# Nanobody mutants against a gammaproteobacterial glutathione S-transferase

The target is a glutathione S-transferase from Gammaproteobacteria: MKLYYANSVCSLAVRIILHELSISCEYEAVNLKTKQTETGTDYLKVNPKGSVPALVLNNSEVLTENAVILQYLADINYAVELLPPVGEISRYRTLEWLNFVSTDLHRYCAPLFWSKFSDETKNTVFTPILKKKLLVVDTHLQDNKFLMGNRFTLGDGYLFVILIWLAKLKVDMNEWPNLSRYFSDMKQCKSVQKALEEEGLTNL

The starting binder is a nanobody (VHH): QVQLQESGGGLVQAGGSLRLSCAASGNVSSILRMGWYRQAPGKEREFVAGIYDDRTYYADSVKGRFTISRDNAKNTVYLQMNSLKPEDTAVYYCAATLRNESGPYWGQGTQVTVSS

This is the structural model for those sequences.
């Protein structure tokens, strides 16, 4: 398998999960501005949507969408600890968190990096909504070590990436003490440490 | 590159017990996950029980009745099945996943038939 990625974007969640699964994977960086891969390939021929991640499977099929790739990797490896079996409510509780992270948190956090939006728009539109969503997560983590309780699941891999983005944006994590504790705990996971090292993110 | 051999299936009366075994051979030092799946006639293969990192996982339909255990010295996983019901009638498959490989290895399966 090969993962097309960019440094510190949502594809980092796939890298974390690959290490949780103890699966080897080739990695190829994409320049998201030029749409060129590190080997000089036109990335739009790999993924016409132009975003990362894209996972090239062993049969040469290309799977896209971060949350879908995470589900696929857990399912084909029978990693019921990361994603419970089909038909069990706990699977859909895991997917509920994964979907919340991938849409609500990602959608309101990512625009804070875009130069096309003014600071006023960021501070009056995106930041207030993001803070409401972060409060939901912080409240939940008061009584839970991870999103699904005492065990790391797919949603945690993606949530950690959002928290890296908050750190890069210099968001004051003292407003969310349980998320702050959670971020510190996640940095102690071997899979996370290895993913951070591979992307040069060890000074967080 | 592991081989999985199930044993211990058979015919049992409802309320009875069976113990399944799955012996692994080959590249056993690379095994990360082992587990049991079952397939009834005309149905999809479904998860029964699994073990990873010394933690055990159970499908809701078997929780409290079935127990998975592992003997690392023998590279063998066991499924103790108690309070068996006709609905437990299926072919039971052992599965294992390995470090640095995607997807599982499967055994050939063992038939479990629970009569009323």
């Amino acid at each position: 398998m090969k993962l097309y990625y960019a440094n510190s974007v949502c594809s980092l969640a796939v890298r974390i999960i690959l290490h949780e699964l103890s699966i080897s994977c080739e990695y190829e960086a994409v320049n998201l501005k030029t749409k060129q891969t590190e080997t000089g390939t036109d990335y739009l021929k790999v993924n016409p949507k132009g975003s990362v991640p894209a996972l090239v499977l062993n049969n040469s099929e290309v799977l896209t969408e971060n949350a879908v790739i995470l589900q696929y990797l857990a399912d084909i490896n029978y990693a019921v600890e990361l994603l419970p079996p089909v038909g069990e409510i706990s699977r859909y509780r895991t997917l509920e968190w994964l979907n919340f992270v991938s849409t609500d948190l990602h959608r309101y956090c990512a625009p804070l990096f875009w130069s096309k939006f003014s600071d006023e728009t960021k501070n009056t539109v995106f930041t207030p909504i993001l803070k409401k969503k972060l409060l939901v997560v912080d409240t939940h983590l008061q009584d839970n070590k991870f999103l699904m309780g005492n065990r790391f699941t797919l949603g945690d891999g993606y949530l950690f990436v959002i928290l890296i983005w908050l750190a890069k944006l210099k968001v004051d994590m003292n407003e969310w003490p349980n998320l702050s504790r959670y971020f510190s705990d996640m940095k102690q996971c071997k899979s996370v440490q290895k993913a951070l090292e591979e992307e040069g993110l060890t000074n967080l | 590159q592991v081989q999985l051999q199930e044993s211990g299936g058979g015919l049992v009366q409802a309320g009875g017990s069976l113990r399944l075994s799955c012996a692994a051979s080959g590249n056993v030092s690379s095994i990360l996950r082992m587990g049991w799946y079952r397939q009834a006639p005309g149905k999809e293969r479904e998860f029964v029980a699994g073990i990873y990192d010394d933690r055990t996982y159970y499908a809701d339909s078997v929780k409290g009745r079935f127990t998975i255990s592992r003997d690392n010295a023998k590279n063998t996983v066991y499924l103790q099945m108690n309070s068996l019901k006709p609905e437990d009638t299926a072919v039971y498959y052992c599965a294992a996943t390995l470090r640095n490989e995607s997807g599982p290895y499967w055994g050939q399966g063992t038939q479990v038939t629970v009569s009323s």

The site is mostly loop, taking in the target's Ser22 to Ser24, Tyr78 to Glu81, Pro85, Glu88 and Arg151, along with helical Asn77. The nanobody meets it with all three CDR loops and part of its framework. Residues are numbered sequentially along each chain, without an antibody numbering scheme.

All structures and outcomes here are computed predictions, untested by experiment. Each mutant is made from the working design, the best so far, and compared with it.

## 1. Tyr52Glu/Tyr57Phe

Both tyrosines lie in CDR2: Tyr52 rests against the target's Glu81, and Tyr57 against its Val80, Glu81 and Arg151. The mutant scores far below the starting design and cannot be placed reliably on the target. A carboxylate beside the target's Glu81 may be repelled, though the two mutations are not separated.

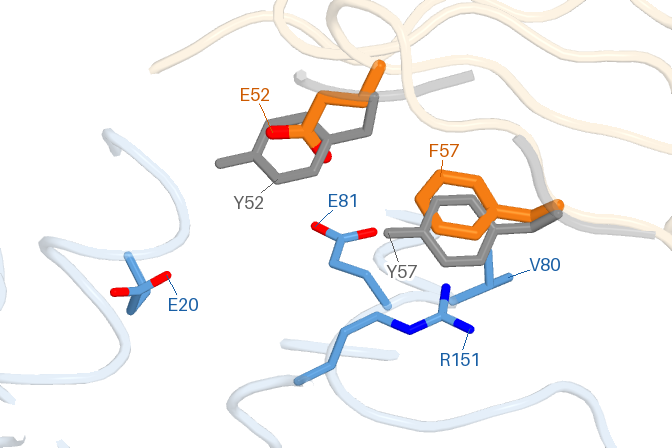
Tyr52Glu/Tyr57Phe laid onto the earlier pose, with old side chains gray, new ones orange and the target's Glu20, Val80, Glu81 and Arg151 blue. Each close-up shows one of several predicted models, with close polar atoms joined by dashes; only those that persist from model to model count as bonds in the text.

## 2. Arg33Gln/Tyr57Asp

Arg33 in CDR1 touches the target's Ala79 and forms a salt bridge with its Glu81, which Tyr57 also contacts. The predicted loss is large, and the binding mode becomes uncertain. Removing a positive charge and adding a negative one probably both suit this glutamate poorly.

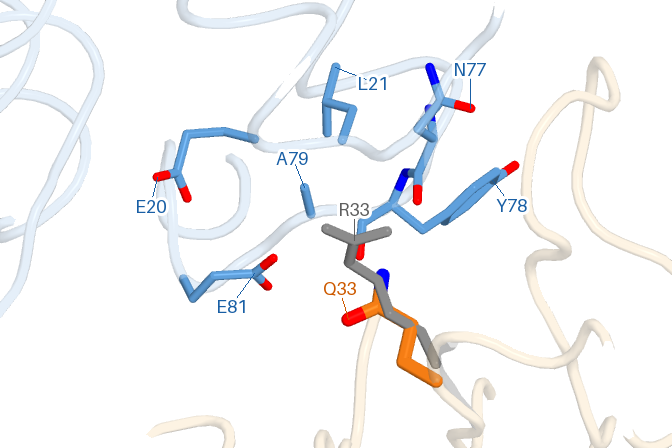
Arg33Gln on the earlier pose, near the target's Ala79 and Glu81.

## 3. Arg33Tyr/Arg99Lys

One mutation replaces the salt-bridge partner of the target's Glu81, and the other shortens a CDR3 arginine that grazes the target's Ser22. This pair ranks far lower, with no dependable pose. Tyrosine cannot supply the charge at position 33, but Lys99 may also contribute.

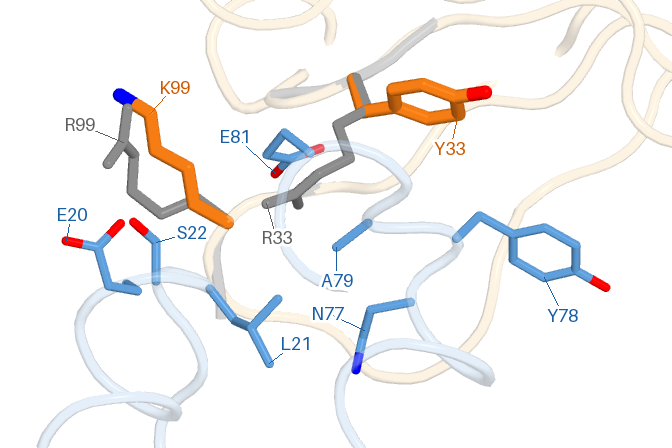
Arg33Tyr/Arg99Lys on the earlier pose, with the target's Ser22, Ala79 and Glu81.

## 4. Arg99Trp

Here Arg99, with its marginal contact to the target's Ser22, changes alone. The result is a large predicted loss and no settled placement. So faint a contact does not explain this; the arginine may support the shape of CDR3 or help attract the acidic site.

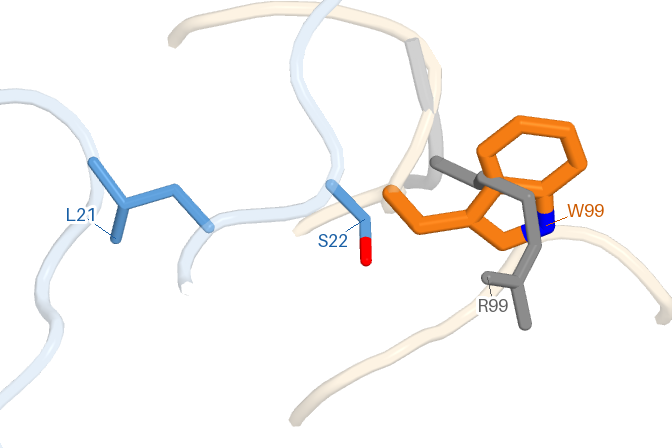
Arg99Trp on the earlier pose, beside the target's Leu21 and Ser22.

## 5. Arg33Lys/Asn100Val

Arg33 pairs with the target's Glu81, while Asn100 in CDR3 hydrogen-bonds backbone to backbone with the target's Ser22 and leans on its Ser24. The mutant scores below the working design, and its pose is unresolved. Lysine keeps the charge but may lack arginine's reach, or the branched valine may strain the loop.

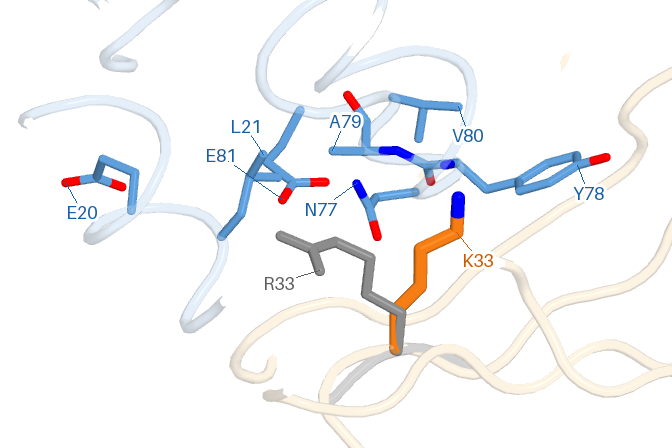
Arg33Lys on the earlier pose, near the target's Ala79 and Glu81.

## 6. Tyr57Phe/Thr97Leu

Tyr57 covers the target's Val80, Glu81 and Arg151, and Thr97 in CDR3 only brushes its Asn77. The pair ranks lower and yields no trustworthy complex. Phenylalanine preserves the ring, so the bulkier leucine is a plausible, unproven cause.

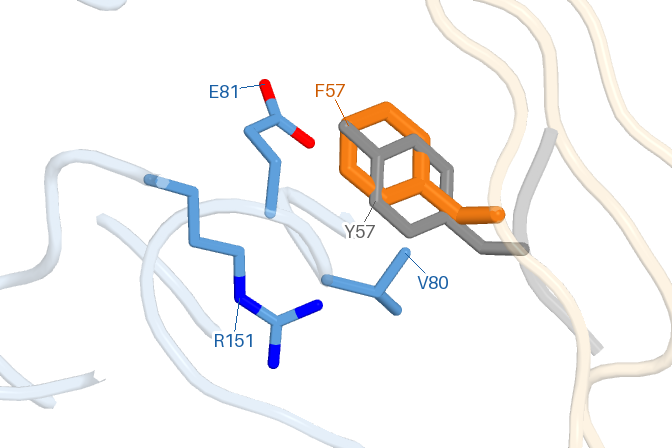
Tyr57Phe with the target's Val80, Glu81 and Arg151.

## 7. Arg55Glu

Arg55 in CDR2 sits at the edge of contact with the target's Arg151. Reversing its charge brings a predicted gain, and this mutant becomes the working design. Glu55 forms a salt bridge with the target's Arg151, apparently turning a repulsion into an attraction.

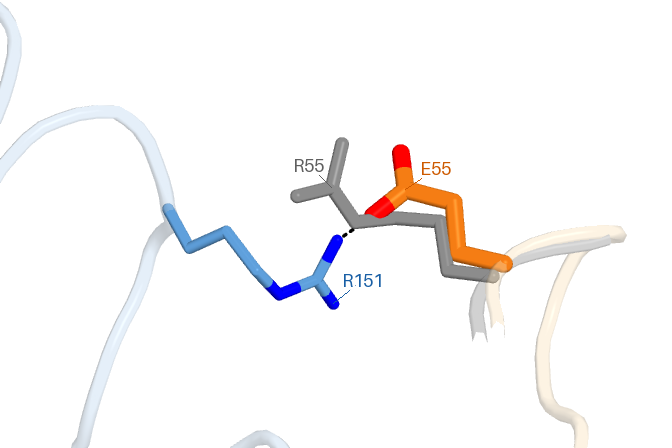
Arg55Glu beside the target's Arg151.

## 8. Arg33Met/Arg99Tyr

These mutations neutralize two arginines, one bridged to the target's Glu81 and one just reaching its Ser22. The mutant scores far below the working design and finds no convincing pose. Methionine offers length without charge, so the salt bridge cannot form, though either mutation could account for the loss.

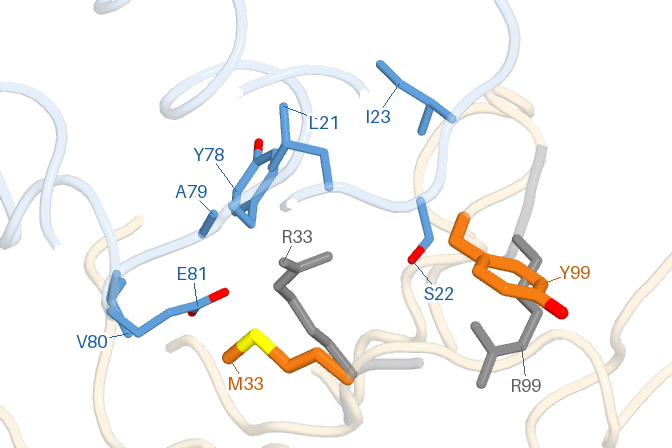
Arg33Met/Arg99Tyr on the earlier pose, with the target's Ser22, Ala79 and Glu81.

## 9. Arg33Tyr/Tyr52Arg

Arg33 and Tyr52 both contact the target's Glu81, and in the working design Tyr52 also hydrogen-bonds to the backbone of its Glu20. Exchanging the two side chains gives a large predicted loss, leaving the placement in doubt. The net charge is unchanged, which suggests that the position of each group matters.

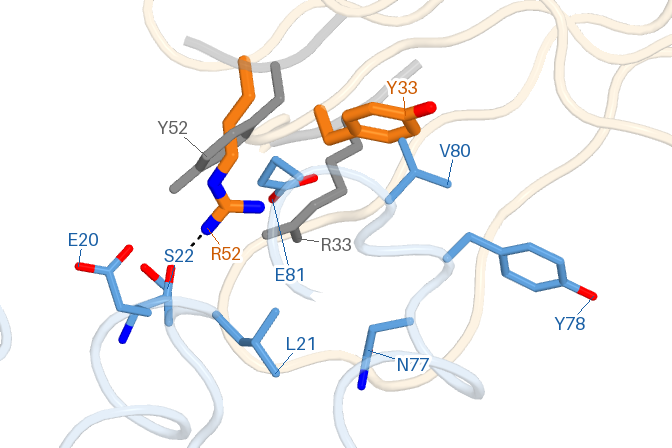
Arg33Tyr/Tyr52Arg near the target's Glu20 and Glu81.

## 10. Glu55Asn/Thr97Lys

Glu55 holds the salt bridge to the target's Arg151, and Thr97 lightly touches its Asn77. This mutant ranks far lower, and no reliable complex emerges. Neutral asparagine gives up the ion pair, and a long lysine may not fit at position 97.

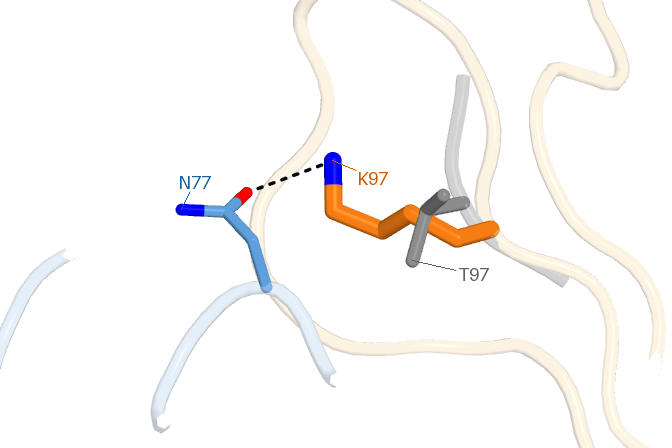
Thr97Lys beside the target's Asn77.

## 11. Glu55Arg/Asn100Ser

The first mutation restores the original arginine opposite the target's Arg151, and the second shrinks the residue lying along its Ser22 and Ser24. A large predicted loss follows, with an uncertain pose. The reversion undoes a known predicted gain, so serine's own effect is unclear.

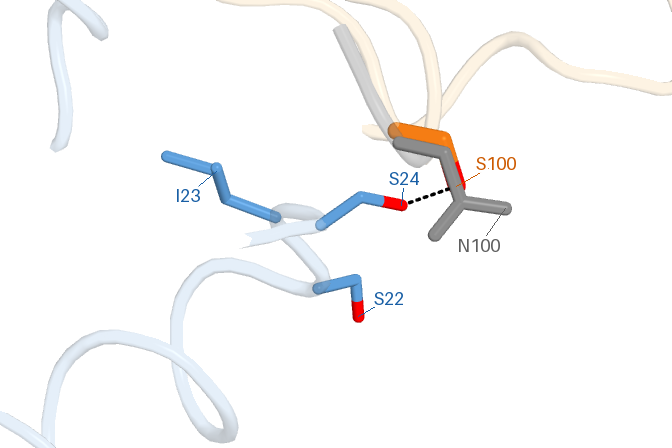
Asn100Ser along the target's Ser22, Ile23 and Ser24.

## 12. Tyr57Phe/Asn100Gly

Tyr57 lies over the target's Val80, Glu81 and Arg151 and now also hydrogen-bonds to that arginine. Asn100 meets the target's Ser22 and Ser24. The mutant scores above the working design, and both mutations are carried forward.

Phe57 gives up the hydrogen bond but keeps the packing. Gly100 retains the backbone bond to the target's Ser22 and adds one from its own backbone to the target's Ser24, perhaps because glycine lets the loop settle closer. Neither mutation is isolated, but Phe57 is evidently acceptable here, despite its presence in mutants 1 and 6.

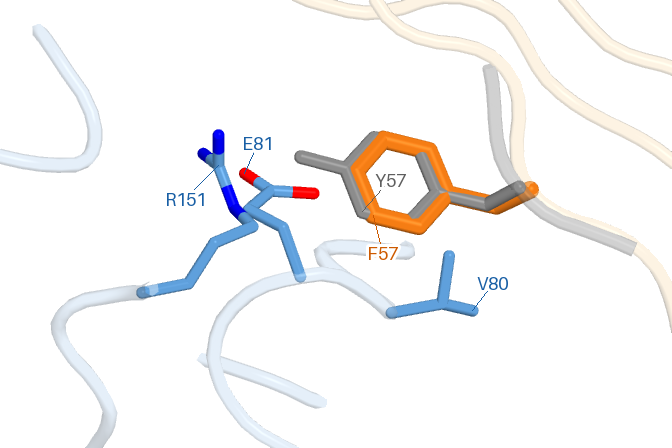
Tyr57Phe against the target's Val80, Glu81 and Arg151.

## 13. Leu98Val/Pro104Ala

In CDR3, Leu98 has no persistent contact with the target, while Pro104 rests on the target's Tyr78. The predicted gain is large, and this pair joins the working design. Val98 still makes no lasting contact, Ala104 stays on the target's Tyr78, and the binder's Thr97 now reaches that ring too. The smaller residues may let CDR3 close around it, though the credit cannot be divided.

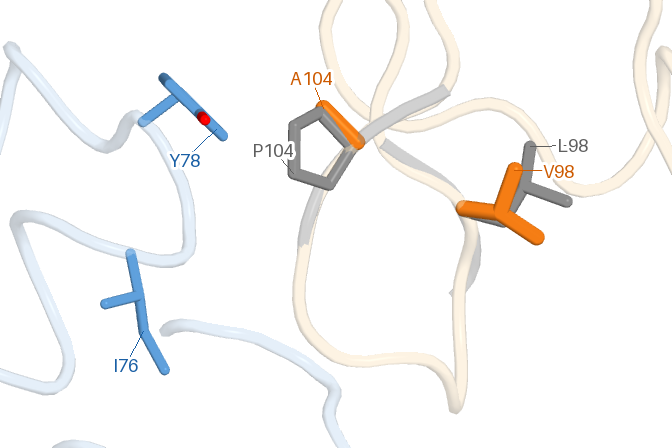
Leu98Val/Pro104Ala with the target's Ile76 and Tyr78.

## 14. Ser102Arg/Gly103Ile

Ser102 and the backbone of Gly103, both in CDR3, hydrogen-bond to the target's Asn77. The mutant ranks far lower. Arg102 touches the target's Met1 and Ile23 and hydrogen-bonds to its Asn58 and the backbone of its Ser24, while Ile103 makes no stable contact. The new interactions apparently do not compensate for releasing the target's Asn77.

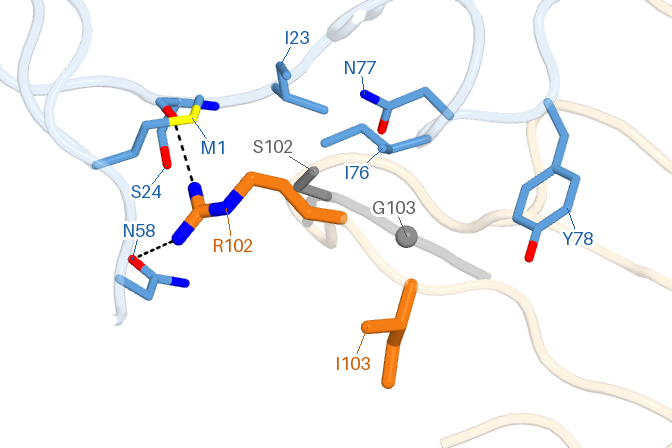
Ser102Arg/Gly103Ile among the target's Met1, Ile23, Ser24, Asn58 and Asn77.

## 15. Phe57Thr/Gly100Arg

Phe57 spans the target's Val80, Glu81 and Arg151, and the Gly100 backbone bonds to its Ser22 and Ser24. Together the mutations score far below the working design. Thr57 hydrogen-bonds to the target's Arg151 but packs only against its Val80, and Arg100 loses the bond to its Ser24. Reduced coverage, a less pliable loop or both could be responsible.

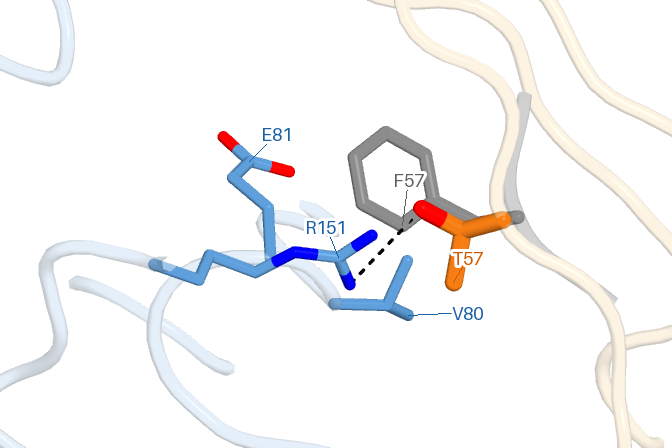
Phe57Thr with the target's Val80, Glu81 and Arg151.

## 16. Thr97Phe

Thr97 sits against the target's Tyr78. Placing a ring here produces a large predicted loss. Yet Phe97 contacts the target's Asn77 and Tyr78, the binder's Arg33 gains hydrogen bonds to their backbones, and its Ser102 touches the target's Ile23. These added contacts do not explain the loss, though they may reflect an interface shifting to accommodate the bulk.

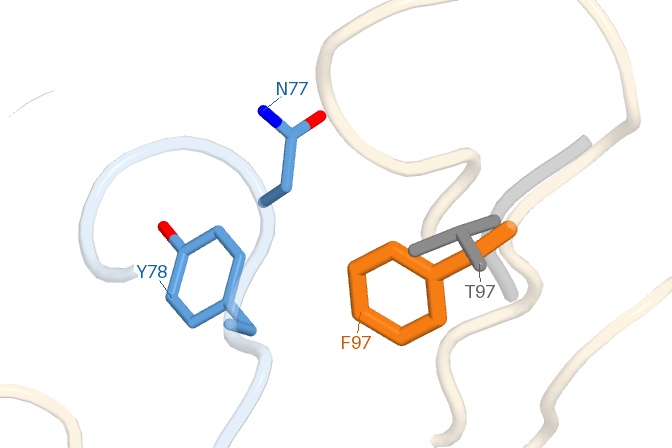
Thr97Phe beside the target's Asn77 and Tyr78.

## 17. Gly103Glu

Gly103, whose backbone bonds to the target's Asn77, now changes alone. The mutant ranks far lower than the working design. Glu103 holds no steady contact, and the binder's Ser102 also loses its bond to the target's Asn77. With isoleucine losing contact here as well, this stretch probably needs glycine's small size or backbone freedom.

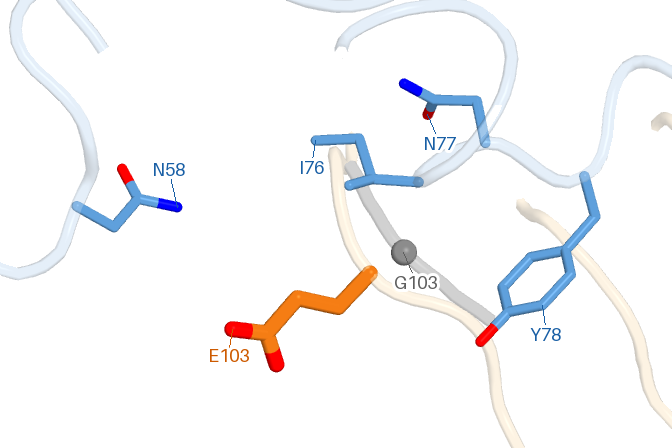
Gly103Glu near the target's Asn58, Ile76, Asn77 and Tyr78.

## 18. Thr97Ile

Isoleucine keeps the branching of Thr97, which touches the target's Tyr78, but replaces its hydroxyl with an ethyl group. The mutant scores far below the working design. Ile97 still meets the same ring, so the contacts offer no explanation. Tight space or a structural role for the hydroxyl would fit all the substitutions tried here.

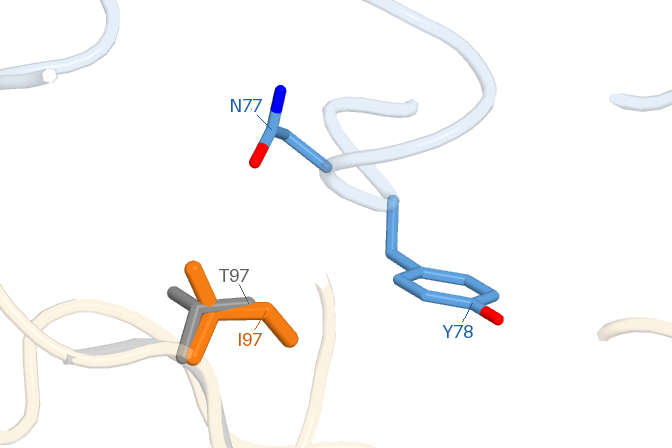
Thr97Ile with the target's Asn77 and Tyr78.

## The resulting design

The best design is mutant 13, which carries Arg55Glu/Tyr57Phe/Leu98Val/Asn100Gly/Pro104Ala. It ranks far higher than the start, and its interface is predicted with confidence.

Its sequence is: QVQLQESGGGLVQAGGSLRLSCAASGNVSSILRMGWYRQAPGKEREFVAGIYDDETFYADSVKGRFTISRDNAKNTVYLQMNSLKPEDTAVYYCAATVRGESGAYWGQGTQVTVSS

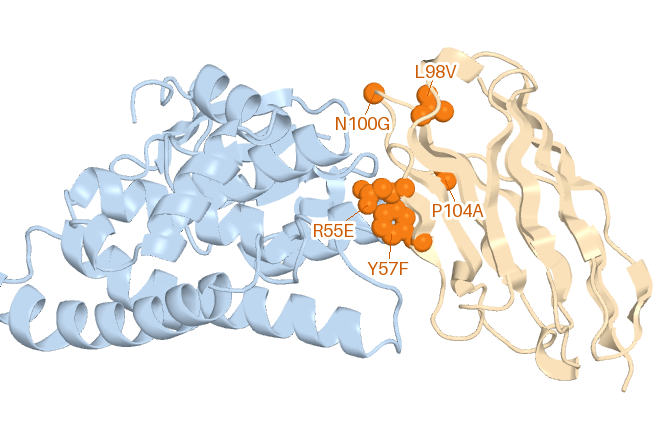
The whole final complex, with the target pale blue, the binder pale orange and side chains that differ from the start as orange spheres.

## What this target wants from a binder

The predictions favor charges matched to individual target residues: binder Arg33 opposite Glu81 and binder Glu55 opposite Arg151. The evidence is direct at position 55. Every mutant replacing Arg33 ranks lower, even with lysine, but each has a second mutation. The binder's Tyr52 and Phe57 cover the same patch, and aromatic rings appear preferable there to charged or short side chains.

In CDR3, the predictions favor small residues that bring the backbone close to the target. Binder Gly100 bonds to the target's Ser22 and Ser24, while binder Ser102 and Gly103 hold its Asn77. The binder's Thr97 and Ala104 surround the target's Tyr78 together with framework Tyr37 and Trp106, and Val98 is favored as a pair with Ala104.

Other framework contacts remain unexplored. The binder's Phe47 rests on the target's Val80 and Pro85, and its Asp60 makes a backbone hydrogen bond to the target's Glu88 despite their like charges.

The predictions argue against enlarging Thr97 or Gly103, placing a positive charge at position 55, and replacing Arg99 with a bulky aromatic, small as its contact is. Additional contacts are no guarantee of better predicted binding, particularly when they come at the cost of the hydrogen bonds to the target's Asn77.